The target is anthranilate phosphoribosyltransferase from Actinomycetes, an enzyme of tryptophan biosynthesis. Its site for the binder consists of β-strands flanked by alanine-rich helices.

Target sequence: MTGQETASDTPRKRWADILSALTDRRDLTGVDTEWAMGEVMRGAADDARLGGLLVGLRPKGESVAELDGLVRAMDAHAVRVRADGPLLDIVGTGGDMARTVNISTVPAIVAAAAGARIVKHGHRSASSACGSADLLEELDVVIDLPPVTVPRVLAEGGTASCFAPVFHPAMRHASSVRRQLGVPTTFNVLGPLTNPAAPDAAAIGVADARMAPIIAGVRARRNRSALVFRGDDGLDEPTVTERLGAAMTRAARAVDSGDAAELLGRWARVTAKPAESAASSAG

Starting 64-residue minibinder: MKKREVFILTNTEDGVTIQEVNVSNDKKDLEKLAEILEKAAEEGKKNSELLEIIGEILLLILSV

In silico complex, binder last:
Amino acid sequence: MTGQETASDTPRKRWADILSALTDRRDLTGVDTEWAMGEVMRGAADDARLGGLLVGLRPKGESVAELDGLVRAMDAHAVRVRADGPLLDIVGTGGDMARTVNISTVPAIVAAAAGARIVKHGHRSASSACGSADLLEELDVVIDLPPVTVPRVLAEGGTASCFAPVFHPAMRHASSVRRQLGVPTTFNVLGPLTNPAAPDAAAIGVADARMAPIIAGVRARRNRSALVFRGDDGLDEPTVTERLGAAMTRAARAVDSGDAAELLGRWARVTAKPAESAASSAG
Amino acid sequence: MKKREVFILTNTEDGVTIQEVNVSNDKKDLEKLAEILEKAAEEGKKNSELLEIIGEILLLILSV
């Protein structure tokens, strides 16, 4: 038995089979994407192979199984969070950066002020546009806190955020290739599906119409409730009905009473309390 | 008026059900969506109120 040769040869052949399938526009299995993503998460995938995977998946069209495999591998390498439930997330997959940030962050604060237990999951933008984490930092919320702080921040501050680099440190292995590619890829939709708090329910806005049913399929396989909707933050005109009136009354009460502003202030204060030794990087 | 696809996933005792609804900002469509979300919350297991809360907030976002 050859020790090192055996491991190297097997990954080389498997990558070649995966990339060949993509160039032939054949679907991969979830086992294939889980394996390939596992190689990325371990830092064992060359830039060319990762680039090939990212550029090959999207034009072929992602399947539920393929996306599910990627999510399983990410979850297997994630730092996990345990917080008293039930937990809710409100998130978008990205698109117009200014509109994407607004669609998830403000409604999450309002929902939290109305009594929902919101645990968000987000990242800073790599561009000059403002990501959801960037917006929260502008509002004085400390984002890159250690994972152990999340349950306390949720209990004391009314809501919490999991900063993706802290909870998915192995994703660093994909950062350079994603930055060099500079275009949206399949990895752009993974954030909403990999919240380390494993929220019981989520509202997920999806910018790419093709991806909405695929994201819904992945959520369904994980036995989680969700609203998955196609990426329009657009409020075209106000419409008032008895049921919409009740929803508007609850949200308006949280805003008009000052509860949303108070929750934001409390959240910011609570995140500022963790000692400097507790900031970031544990993992 | 723009139409949106909404997929409602309800975790029930018998597994996750998926309903697809196409809605505009028209009053009748939003009322129908609200009714669907309320029923889904009643049928869901484990903190089914989360679907109603999500729905109320999202309907606000979509309508306002």

The binder's first strand pairs with the target strand running from Ser225 to Arg230, while its second helix lies against the neighbouring strands and helices. Each design below mutates the running best, initially this starting binder. All structures, and all gains, losses and neutral effects, are computational estimates rather than measurements.

I54M alters a second-helix isoleucine that rests on target Leu88, Ala201, Ala202, Ala203 and Leu227. The predicted outcome for engagement of the target is an improvement, and the mutation is carried forward. Met54 keeps those partners and adds target Ala226, suggesting that a longer, flexible side chain fills this nonpolar surface better.

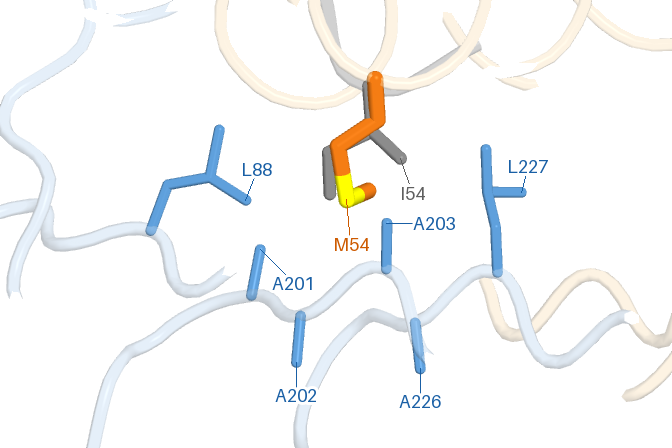
I54M beside target Leu88, Ala201 to Ala203, Ala226 and Leu227, with the old side chain gray, the new one orange and target residues blue. In every panel, a dashed line is a polar contact in that particular model; the text goes by what most predictions agree on, which may be fewer bonds.

V16E replaces a second-strand valine touching target Ala220 and Asn223. Applied to this binder, it is predicted to yield a far looser complex. No reliable pose emerges, but burying a carboxylate against alanine would plausibly be costly.

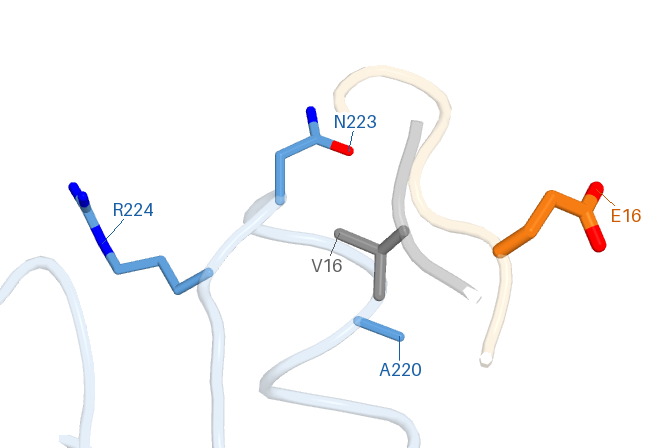
V16E, laid onto the earlier design's pose, near target Ala220, Asn223 and Arg224.

L9M changes a first-strand leucine that contacts target Ala216, Arg219, Ala220, Ser225 and Ala226. The variant's modelled grip loosens sharply, and it cannot be placed with confidence. Methionine may reach too far for the space between the target's helix and strand.

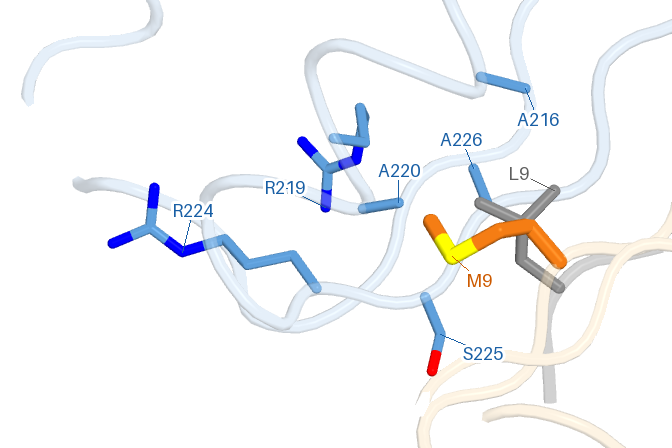
L9M among target Ala216, Arg219, Ala220 and Ala226.

I36A+E56I alters Ile36, which has no lasting target contact, and Glu56, which touches target Met248 and Arg250 and hydrogen-bonds to the backbone of Arg250 and Ala251. With both mutations, the binder is expected to bind less tightly. Its pose is uncertain; lost hydrogen bonds or weaker packing within the binder could each contribute.

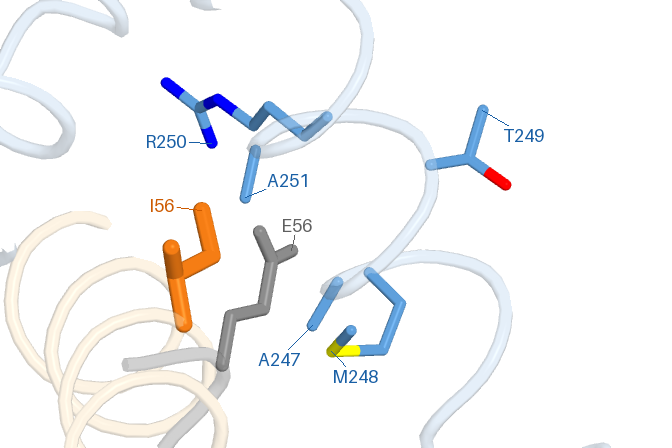
E56I beside target residues Ala247 to Ala251.

K27E reverses a charge on the first helix, where Lys27 has no steady partner on the target. For this variant, the interface is predicted to bind no differently, and the running best stands. Glu27 reaches target Thr241, a contact apparently worth little.

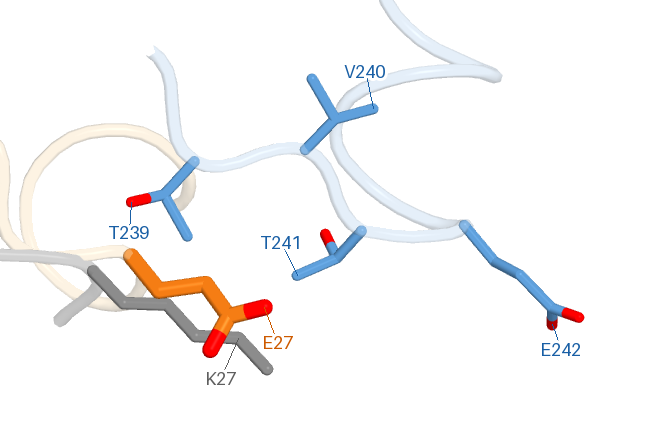
K27E near target residues Thr239 to Glu242.

L50S shortens a second-helix residue lying on target Pro86, Leu88 and Ala201. Computed affinity holds, and the mutation is not retained. Ser50 only grazes Pro86 and Leu88 of the target, though new contacts from binder Leu30 and Ile53 may compensate.

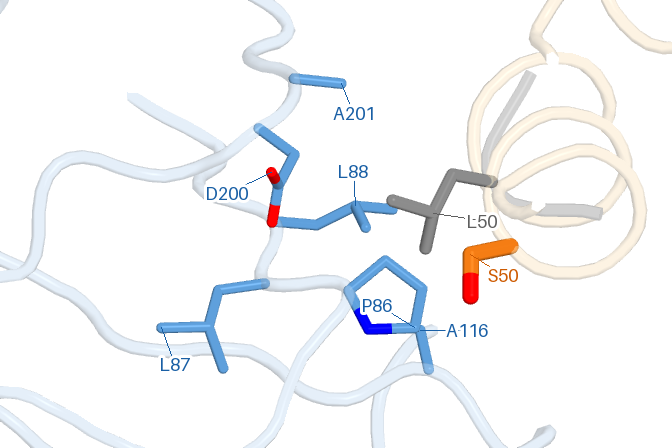
L50S beside target Pro86, Leu88 and Ala201.

A34W+E38M changes two first-helix residues, neither consistently touching the target. The predicted outcome is a loss of binding. The replacements form no steady target contact either, so the contacts leave this result unexplained.

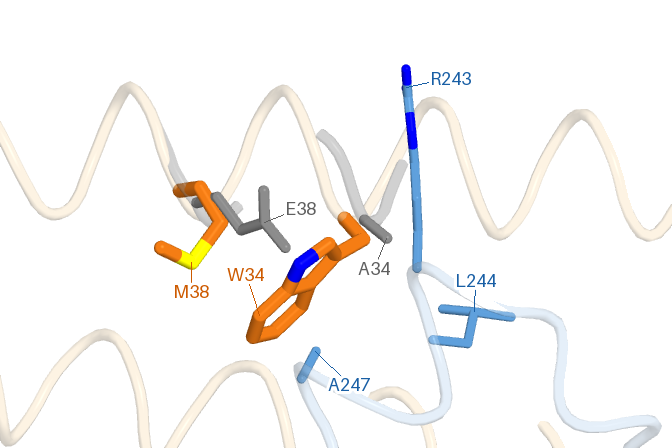
A34W+E38M with target Arg243, Leu244 and Ala247.

I8Q puts an amide in place of the first-strand isoleucine resting on target Leu227. It yields a binder predicted to be much looser, with no dependable pose. Glutamine is probably a poor match for the leucine in both polarity and shape.

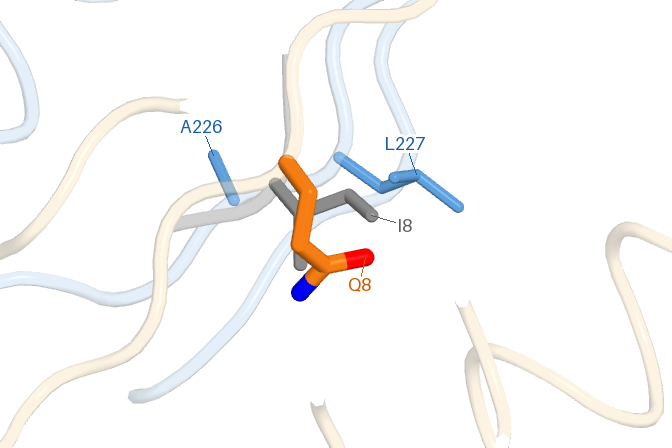
I8Q beside target Ala226 and Leu227.

L9V shortens the leucine lying between the target helix at Ala216 to Ala220 and the target strand at Ser225 and Ala226. The variant's modelled grip tightens greatly, making it the running best. Val9 keeps every partner except Ser225, and binder Ile18 now reaches target Ala216. A compact, β-branched residue favors strand geometry and may let the binder settle closer, consistent with the loss on introducing the longer methionine.

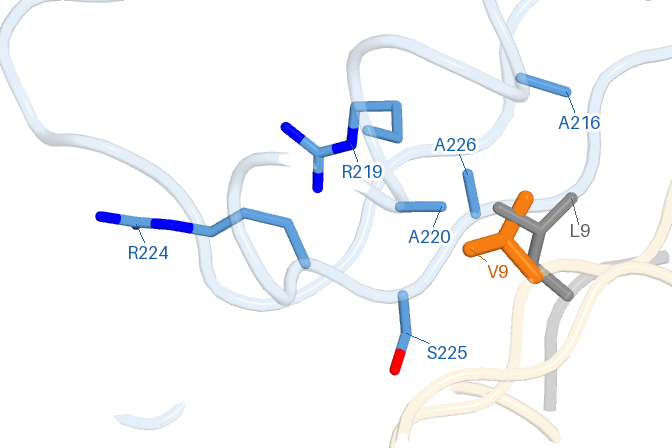
L9V among target Ala216, Arg219, Ala220, Ser225 and Ala226.

I8L moves the branch point of the side chain that meets target Leu227. With it, the binder is expected to bind far less tightly. Leu8 still touches that leucine, but binder Val9 loses target Arg219 and binder Lys2 loses target Asp233. Since leucine and glutamine both lack β-branching, this position may need isoleucine's shape as well as its hydrophobicity.

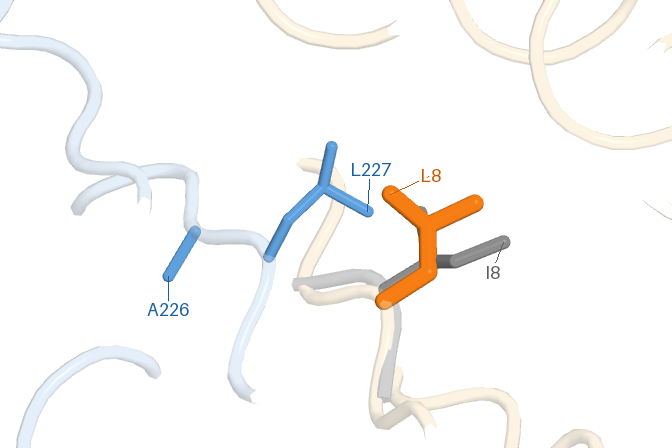
I8L beside target Ala226 and Leu227.

K46Y replaces a loop lysine that forms a salt bridge with target Asp200. For this variant, the interface is predicted to bind far worse. Tyr46 finds no stable partner, and binder Asn47 loses its hydrogen bond to target Ser225, suggesting that the charge pair helps position the loop.

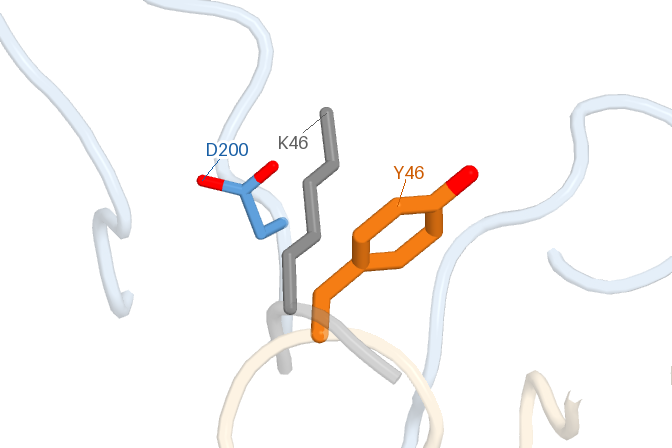
K46Y with target Asp200.

I53K introduces a charge where the second helix meets target Ala111, Ala114 and Ala116. As a result, computed affinity decreases steeply. Of these, Lys53 retains only Ala116, and hydrogen bonds from binder Lys3 and Asn47 disappear. The alanine patch probably offers nothing to offset stripping water from the lysine.

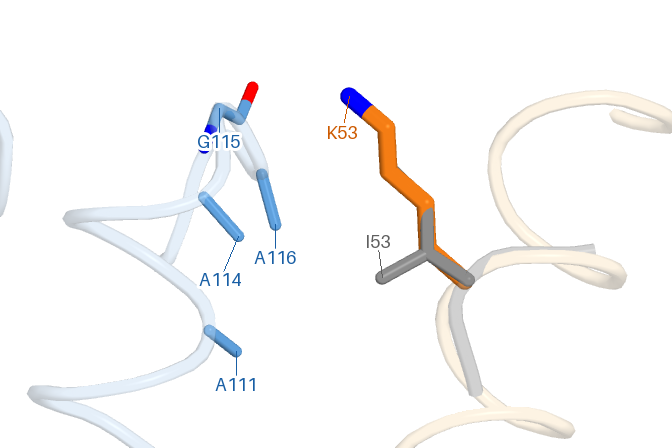
I53K beside target Ala111, Ala114, Gly115 and Ala116.

G44D+L51M alters a loop glycine without steady target contact and a second-helix leucine that only brushes target Ser225. The predicted outcome is an improvement, and both mutations are carried forward. Met51 packs against that serine, while binder Asp44 and Asn11 gain hydrogen bonds to it. Fuller enclosure of the serine may explain the gain, although neither mutation can be credited separately.

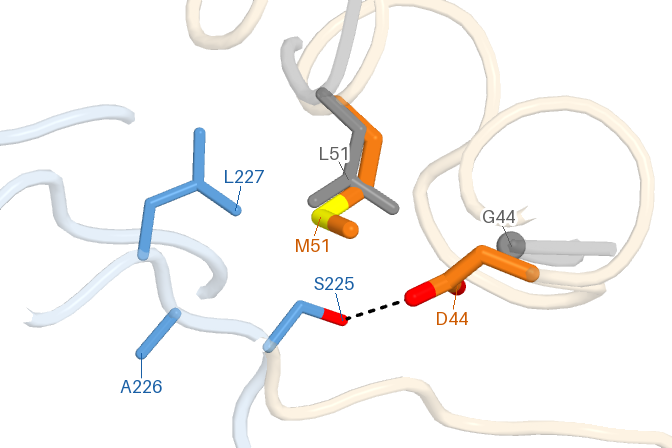
G44D+L51M beside target Ser225, Ala226 and Leu227.

K2R+R4F changes Lys2, which touches target Asp233, and Arg4, which forms a salt bridge with it. The pair yields a binder predicted to be equivalent to the running best, which stays in place. Arg2 takes over the salt bridge but approaches the like charge of target Arg243, while Phe4 lies on target Gly231. These effects may roughly cancel.

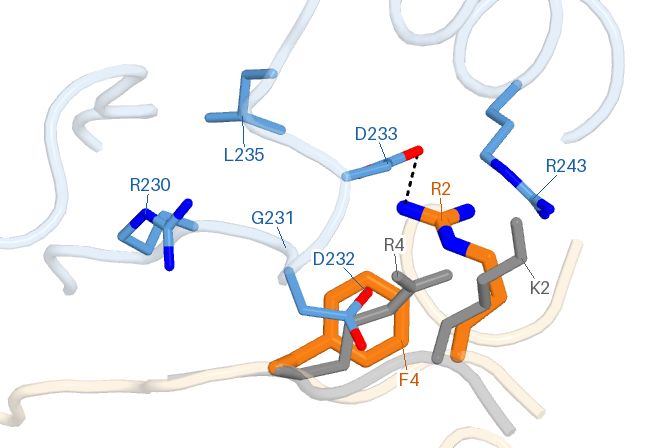
K2R+R4F near target Gly231, Asp233 and Arg243.

I57R replaces a second-helix isoleucine seated on target Pro107 and Ala111. The variant's modelled grip loosens. Arg57 makes only glancing contact with target Ile90 and Val110, and binder Leu50 and Ile61 also lose some packing. A long, charged side chain seems ill suited to this nonpolar surface.

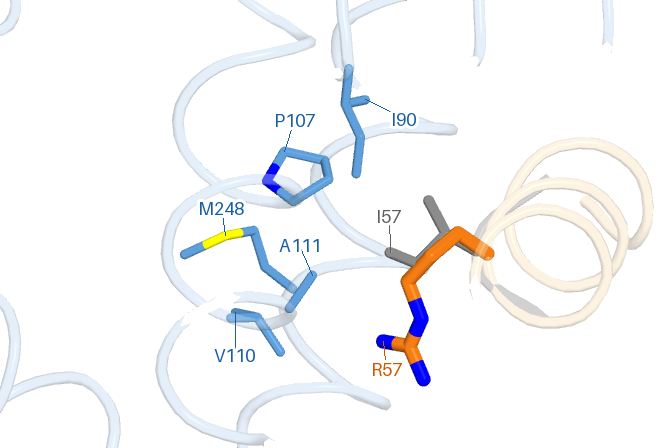
I57R among target Ile90, Pro107, Val110 and Ala111.

E5F changes a first-strand glutamate that touches target Arg230 and pairs with its backbone. With it, the binder is expected to bind about as tightly, and the running best is unchanged. Phe5 preserves those interactions and adds target Val206, Ala209 and Ala212. However, binder Lys3 loses its hydrogen bonds to target Asp232, possibly offsetting the extra packing.

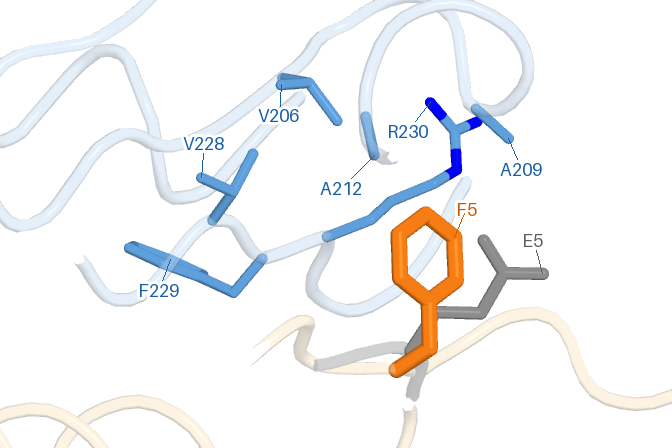
E5F, with the old binder laid onto the new pose, near target Val206, Ala209, Ala212 and Arg230.

I53L substitutes an isomer for the isoleucine now touching target Ala111 and Ala116. For this variant, the interface is predicted to bind no differently, and the mutation is not kept. Leu53 contacts target Ala111 and Ala114. Set beside the lysine result, this suggests that nonpolar character matters more here than exact shape.

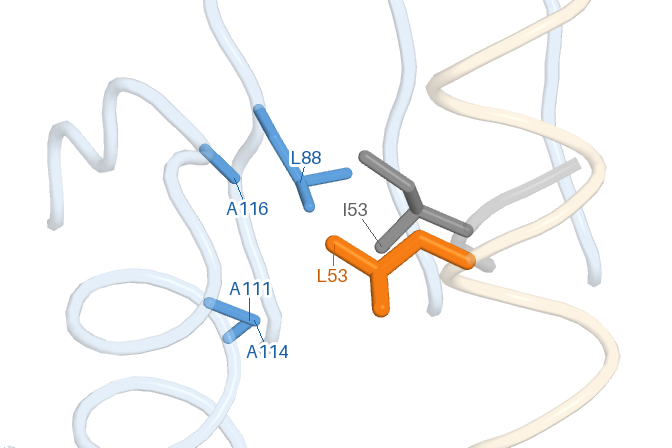
I53L beside target Leu88, Ala111, Ala114 and Ala116.

The best design overall is L9V+G44D+L51M+I54M, which has a confidently modelled interface and is predicted to bind far better than the start.

Its sequence: MKKREVFIVTNTEDGVTIQEVNVSNDKKDLEKLAEILEKAAEEDKKNSELMEIMGEILLLILSV

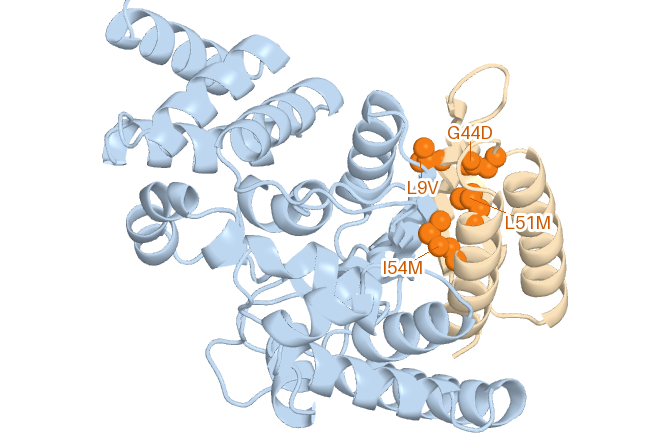
The whole final complex, with the target pale blue, the binder pale orange and the side chains that differ from the start as orange spheres.

The predictions favor a binder that pairs its first strand with the backbone of target Ala226, Val228 and Arg230 and presents β-branched, nonpolar side chains nearby: isoleucine at binder position 8 and valine at 9 and 16. On the second helix they favor methionine at 54, isoleucine or leucine at 53, and isoleucine at 57. Beside this hydrophobic core, they favor binder Lys46 opposite target Asp200, and binder Asp44 and Met51 together around target Ser225. Binder positions 2, 4, 5, 27 and 50 tolerate the mutations tried, without predicted gain. The changes to avoid, on these estimates, are glutamate at 16, positive charge at 53 or 57, loss of the salt bridge at 46, longer side chains at 9, and glutamine or even leucine at 8.